The target was a cupin type-2 domain-containing protein from the FCB group.

Target sequence: MENELFHFENQNDWEVVGKGVKRQIAVHSPVMMLTKVKFEKGATGELHRHPQTQISYVKSGVFHYVIDDIMHVLHGGDSCIIPSNALHGCECIVAGELIDTFNPVREDFLIK

Starting minibinder: DFLDLLPDDEQRVMSRAMMPYYGGMADYYKKAKDEALAKVQAGDESMRAKYKNAAFMYFKYRYYYKNAYKRLKRVNGEDPNADLYFVQI

Co-folded model of the target and the binder:
Amino acid sequence: MENELFHFENQNDWEVVGKGVKRQIAVHSPVMMLTKVKFEKGATGELHRHPQTQISYVKSGVFHYVIDDIMHVLHGGDSCIIPSNALHGCECIVAGELIDTFNPVREDFLIK
Amino acid sequence: DFLDLLPDDEQRVMSRAMMPYYGGMADYYKKAKDEALAKVQAGDESMRAKYKNAAFMYFKYRYYYKNAYKRLKRVNGEDPNADLYFVQI
């Protein structure tokens, strides 16, 4: 129960999810999820879509983000919201970390 | 996707034919965006629009390549998501 409410950075539970990209699933419930995603310079999140609404917060680094036909450069402290089923992707320009939240939960991340 | 309506053999032929084109265009725009970005970072602000356009086109051709690749895997009876080649956040 306590482990379901709290997630601590030093748990070292990073998973490689692609070239230059690692993910940590932090806390979640059926209605929301928080993940952390570390990118090396040049690594990309390919364009895709999903039904969950997503917020992506740039903890550090520089990211080019595309949502549908709109592109912006985001720096540490910046954020974006990705509506349900919007086509989106990003490229890491300066190595860094995204904090991504989803509403509802990304069940596909929990199946291992 | 219109290709979903075709027999597997036709989907396979189309995917194999289009992958080199999508890959080549993605490679072209990757080089264009990297060059434009280097100029922006060196202080040439006039290159920002060129960078944004090339980066957008790179994403689009990567997306087309990914869809063709996954379709080819699927019609060949292989798992289209087994590879870590396409990161989807």

All structures and binding effects described here were computed, and none was measured experimentally.

Trial 1 made F86H in a binder loop, where the phenylalanine lay against target E46. Predicted affinity fell, and the starting sequence remained the working design. The variant could not be placed reliably on the target, so the histidine's contacts were unknown.

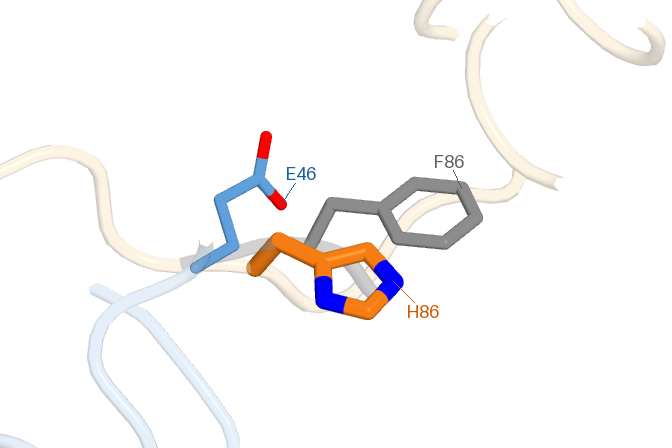
F86H beside target E46, with the old side chain in gray, the new one in orange and the target in blue. Each close-up shows one of several predicted models, with close polar atoms joined by dashes; a bond that most other predictions lack is treated as absent in the text.

Trial 2, Y51Q, replaced a helix 2 tyrosine that hydrogen-bonded to target H64 and rested on both H64 and M71. Computed binding went down. No dependable complex emerged, though glutamine may have lacked the broad packing surface of the ring.

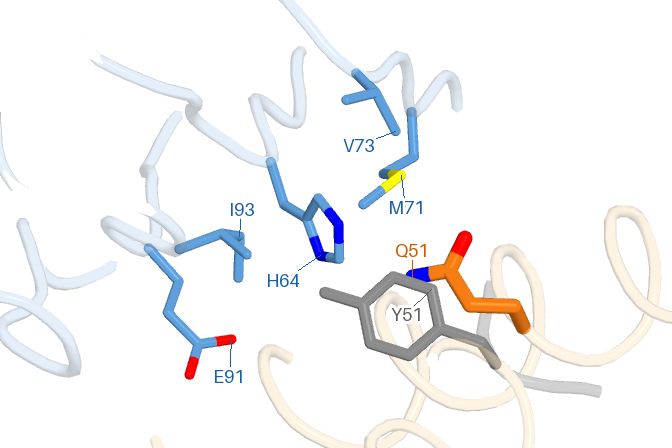
Y51Q with target H64, M71, V73, E91 and I93.

In trial 3, R62K changed the helix 2 residue that formed a salt bridge with target E46. The mutation was predicted to be harmful and left the binding mode uncertain. Since lysine kept the charge, arginine's reach or hydrogen-bonding geometry may have mattered.

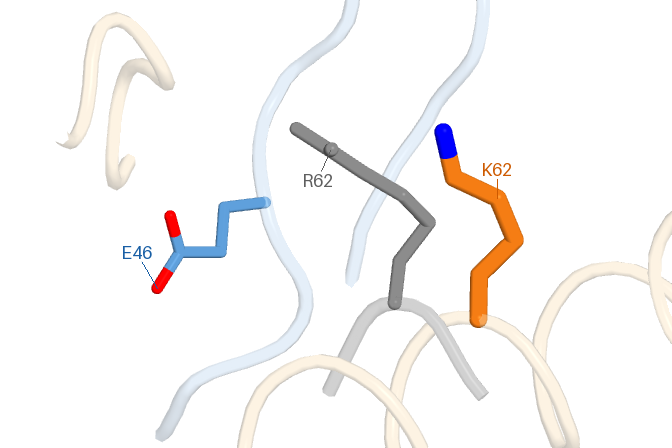
R62K next to target E46.

Trial 4 tested K33R in helix 1, where the lysine made a salt bridge with target E91. Predicted affinity decreased. Keeping the positive charge was not enough, and there was no trustworthy structure to show why.

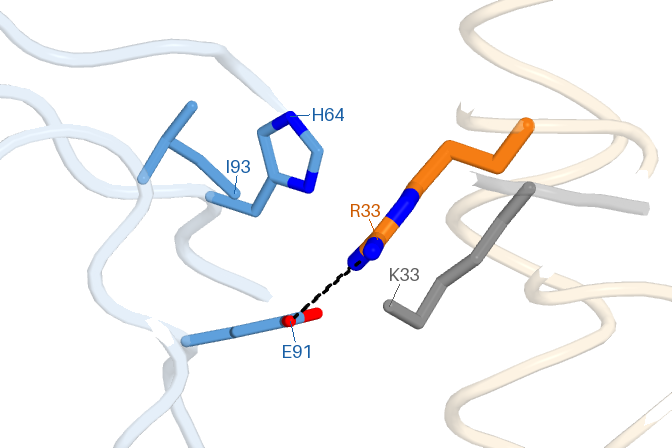
K33R with target H64, E91 and I93.

Trial 5 introduced P7S at a loop position that had no lasting contact with the target. Computed binding stayed about level, and the mutation was not kept. Serine made no steady contact either, which probably explained the lack of effect.

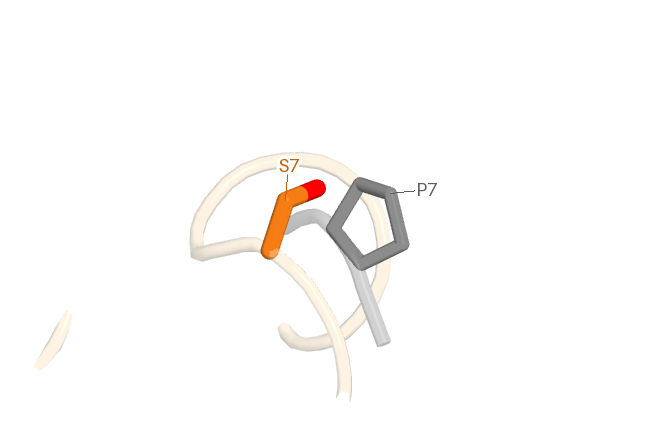
P7S, with no target residue near enough to draw.

Trial 6, K52R, altered a helix 2 lysine that leaned on target M71. It was predicted to be harmless but brought no gain, so the working design kept lysine. Arginine touched the same methionine, suggesting that either long side chain could supply this packing.

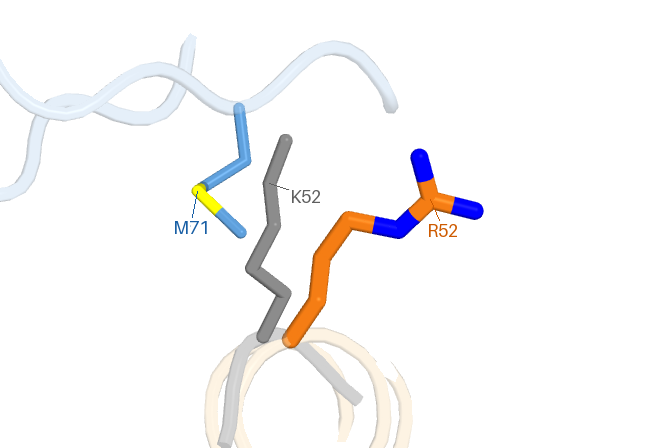
K52R beside target M71.

Trial 7 returned to the lysine paired with target E91, this time with K33H. Predicted affinity fell. A shorter, mostly neutral histidine would be unlikely to keep that salt bridge, but the modelled complex was too uncertain to establish a cause.

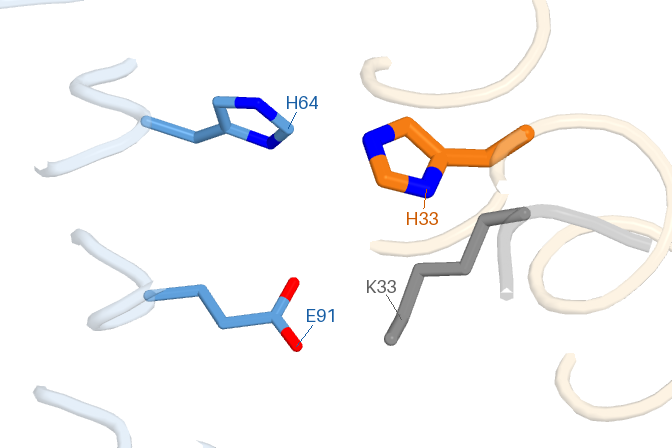
K33H with target H64 and E91.

In trial 8, K66Y replaced a helix 2 lysine that hydrogen-bonded to the backbone of target L47. Computed binding went down, and the binder's placement became unreliable. A rigid ring may have been unable to reach the backbone as the flexible lysine had.

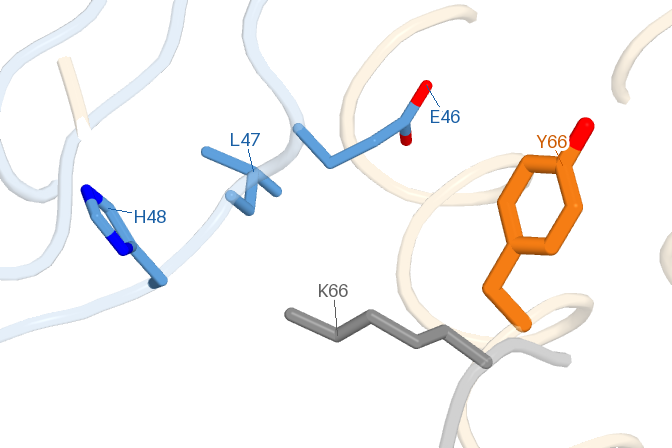
K66Y with target E46, L47 and H48.

Trial 9 made F59L in helix 2, where the ring sat against target L47, V66, G89, C90 and E91. Predicted affinity rose, and the variant became the working design. Leucine touched target T44, L47, V66 and C90. Nearby, binder Y51 lost its hydrogen bond to target H64 and met I93, while binder K52 gained a backbone hydrogen bond to H64 and binder A55 packed against that histidine. The smaller hydrophobic side chain may have let the helix settle more comfortably.

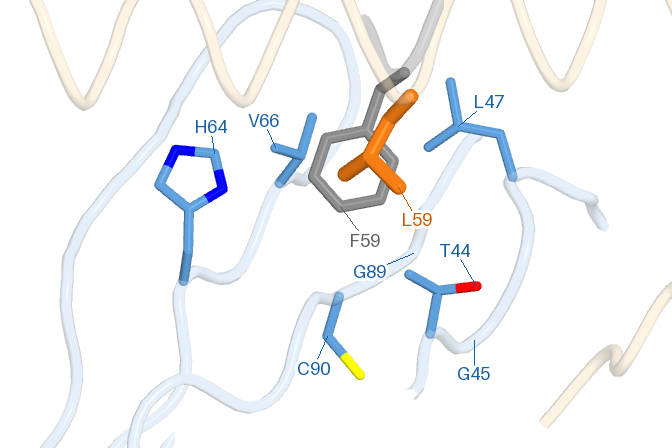
F59L among target T44, G45, L47, H64, V66, G89 and C90.

Trial 10 combined L59V/V87H. The leucine contacted target T44, L47, V66 and C90, while the loop valine lay on target V17, G18 and V21 and shared a backbone-to-backbone hydrogen bond with E46. Predicted affinity fell sharply, and the pair was dropped. No reliable structure was obtained. Valine may have been too short at 59, or histidine too bulky and polar at 87, but their effects could not be separated.

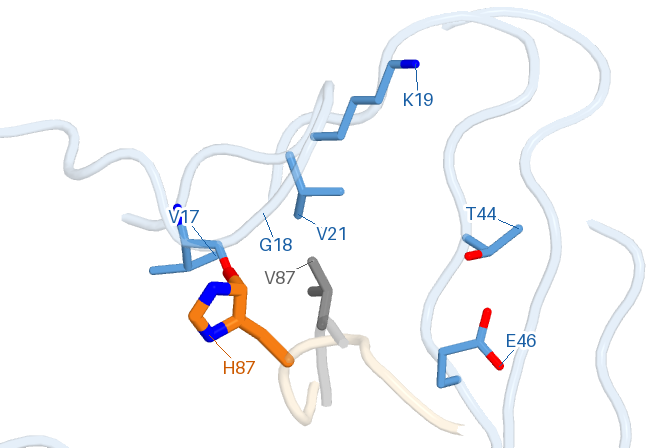
V87H with target V17, G18, K19, V21, T44 and E46.

Trial 11, F56L, changed a helix 2 residue in contact with target V66, D69 and M71. Computed binding went up, and the mutation was carried forward. Leucine kept V66 and M71, while target D69 formed a salt bridge with binder K60. Binder R62 also reached target T44, and binder D34 no longer sat near the like charge of target E91. Packing was lost between binder L37 and target I93, and between binder Y51 and target H64. Removing the ring plausibly allowed better charge pairing that outweighed those losses.

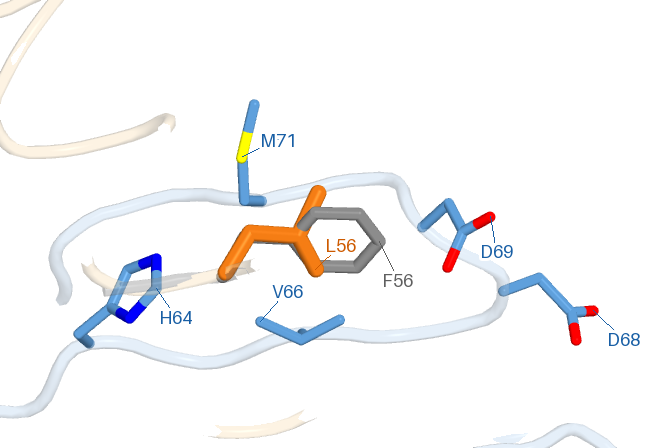
F56L with target H64, V66, D68, D69 and M71.

In trial 12, Q88E altered a loop glutamine that rested against target H48. The mutation was predicted to be helpful and joined the working design. Glutamate made the same contact, so the contacts did not explain the gain, although a negative charge might suit the neighboring histidine.

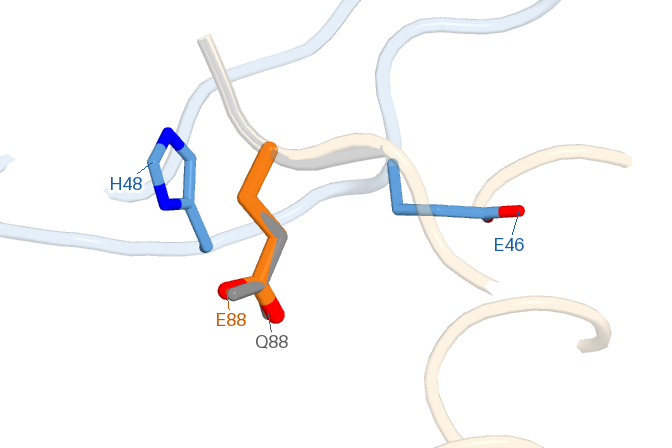
Q88E beside target E46 and H48.

Trial 13 tested K60G at the helix 2 lysine paired with target D69. Predicted affinity decreased greatly. Glycine only grazed target L47, binder L59 lost target C90, and binder D34 again approached target E91, although binder L37 and Y51 regained some packing. Loss of the salt bridge was a likely cause, perhaps compounded by glycine's tendency to destabilize helices.

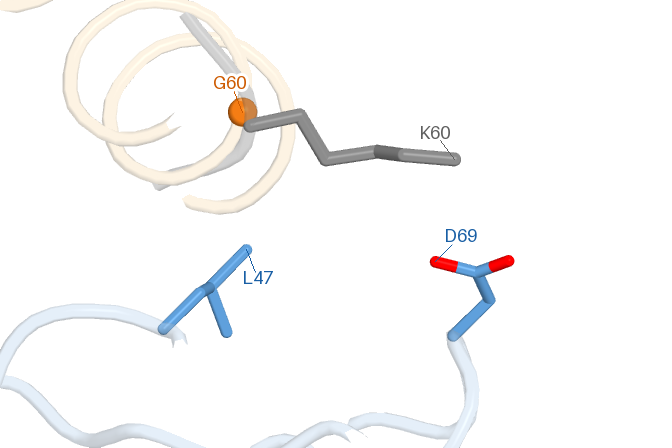
K60G with target L47 and D69.

Trial 14 applied F86H to the updated working design, in which the phenylalanine still lay against target E46. Computed binding went down steeply. Histidine kept that contact, while helix 2 contacts shifted, with binder L59 trading target V66 for T44. These changes gave no clear explanation, but both trials of this mutation suggested a preference for the larger, less polar ring.

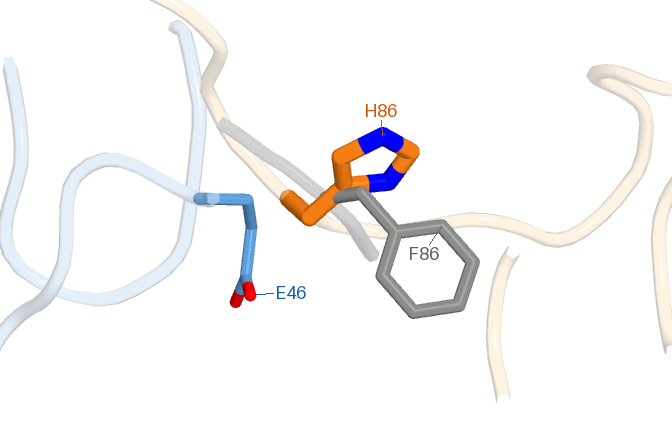
F86H next to target E46.

Trial 15 paired L56H/E88D, at residues that touched target V66 and H48, respectively. Together they were predicted to be very harmful. The new histidine contacted target V66, D69 and M71 and hydrogen-bonded to D69, and the aspartate stayed on H48. Among other shifts, binder L59 lost target V66, binder R62 lost target T44, and binder D34 moved back near target E91. A polar ring may have disturbed the helix's seating, though neither mutation was tested alone.

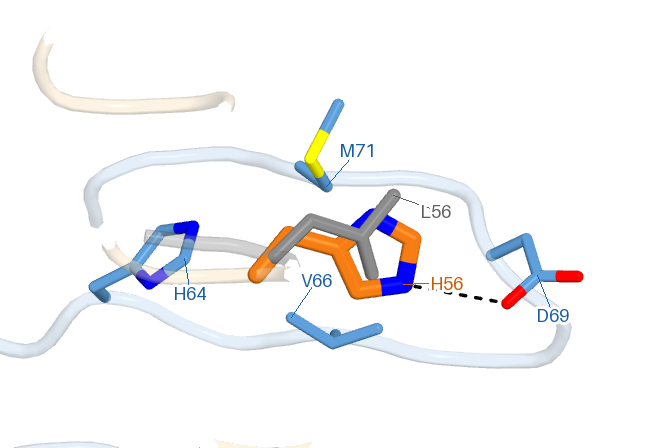
L56H with target H64, V66, D69 and M71.

In trial 16, E88Y replaced the loop glutamate lying against target H48. Predicted affinity fell by a large margin, leaving the working design unchanged. Tyrosine touched target E46 as well as H48, so wider contact was no guarantee of a benefit. The position seemed to favor glutamate's charge and size over a bulky neutral ring.

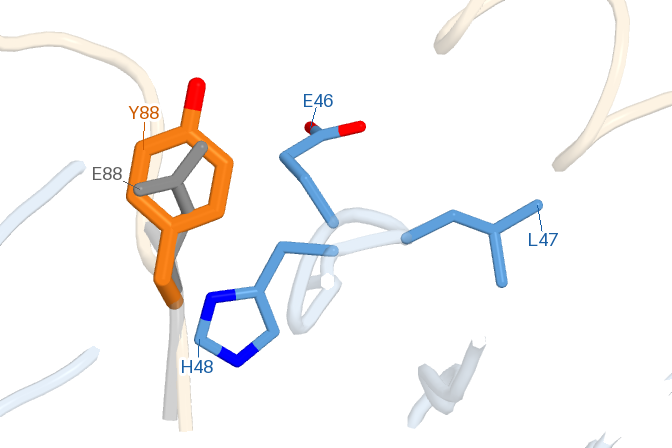
E88Y with target E46, L47 and H48.

Trial 17 made K33T/K60R. Binder K33 packed against target E91 and formed a salt bridge with it, and binder K60 was paired with target D69. Predicted affinity increased, and both mutations were kept. Threonine only brushed target H64, but binder K30 took over the bridge to E91, and arginine maintained the one to D69. Binder Y51 recovered its hydrogen bond and packing with target H64. A small residue at 33 may have made room for its neighbors, or arginine may have suited D69 better, but the credit could not be assigned to either.

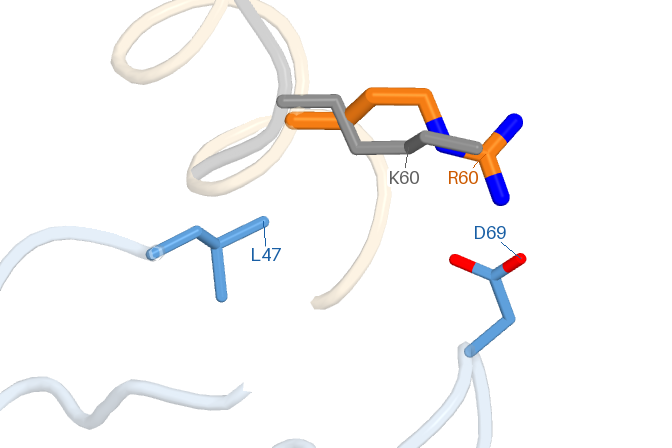
K60R with target L47 and D69.

Trial 18 introduced A82E at a loop alanine with no persistent target contact. Computed binding was essentially unchanged, and the mutation was not retained. Glutamate also found no steady partner, consistent with a position outside the interface.

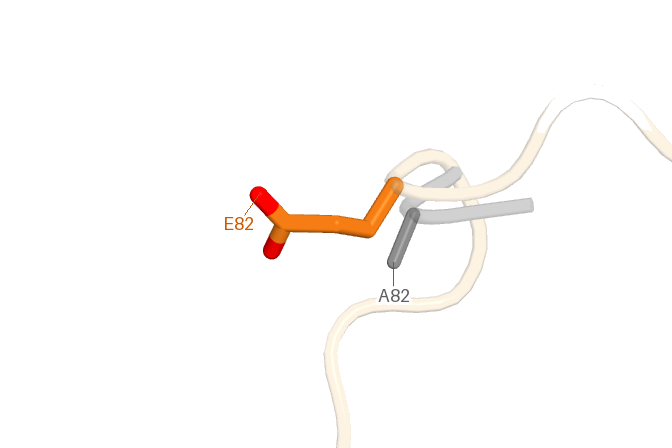
A82E, with no target residue close enough to show.

The best design overall came from trial 17 and carried K33T/F56L/F59L/K60R/Q88E. Its predicted affinity was far above that of the start, and its interface was modelled with confidence.

Final sequence: DFLDLLPDDEQRVMSRAMMPYYGGMADYYKKATDEALAKVQAGDESMRAKYKNAALMYLRYRYYYKNAYKRLKRVNGEDPNADLYFVEI

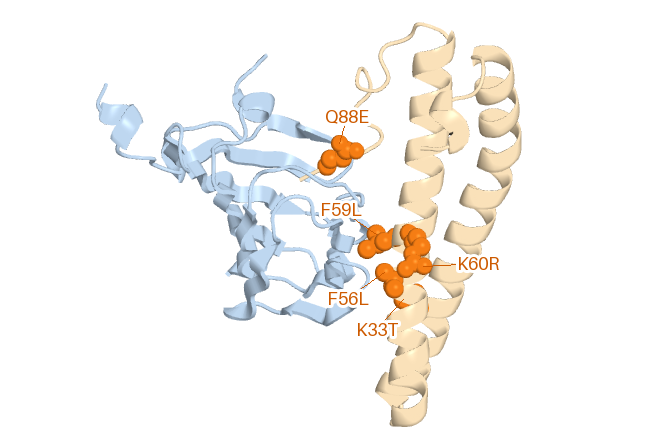
The whole final complex, with the target in pale blue, the binder in pale orange and side chains that differ from the start as orange spheres.

Taken together, the predictions favored a binder that gripped this target with helix 2 and the C-terminal loop. On the helix, leucine was preferred to phenylalanine at 56 and 59, facing the hydrophobic surface around target L47, V66 and C90. Binder Y51 hydrogen-bonded to target H64, while K52, A55, Y58 and Y63 added packing, with arginine tolerated at 52. Around this core, long basic side chains suited the target's acidic residues: binder K30 paired with target E91, R60 with D69 and R62 with E46, and binder K66 reached the backbone of target L47.

In the loop, the favored design had phenylalanine at 86 against target E46, valine at 87 against target V17, G18 and V21, and glutamate at 88 beside target H48. Binder I89, never varied, lay on target V37 and F39, and backbone hydrogen bonds from 87 and 89 tied the loop to the target. The predictions argued against glycine at 60, histidine at 86 and tyrosine at 88, and against the combinations L59V/V87H and L56H/E88D. They also disfavored arginine or histidine at 33, glutamine at 51, lysine at 62 and tyrosine at 66.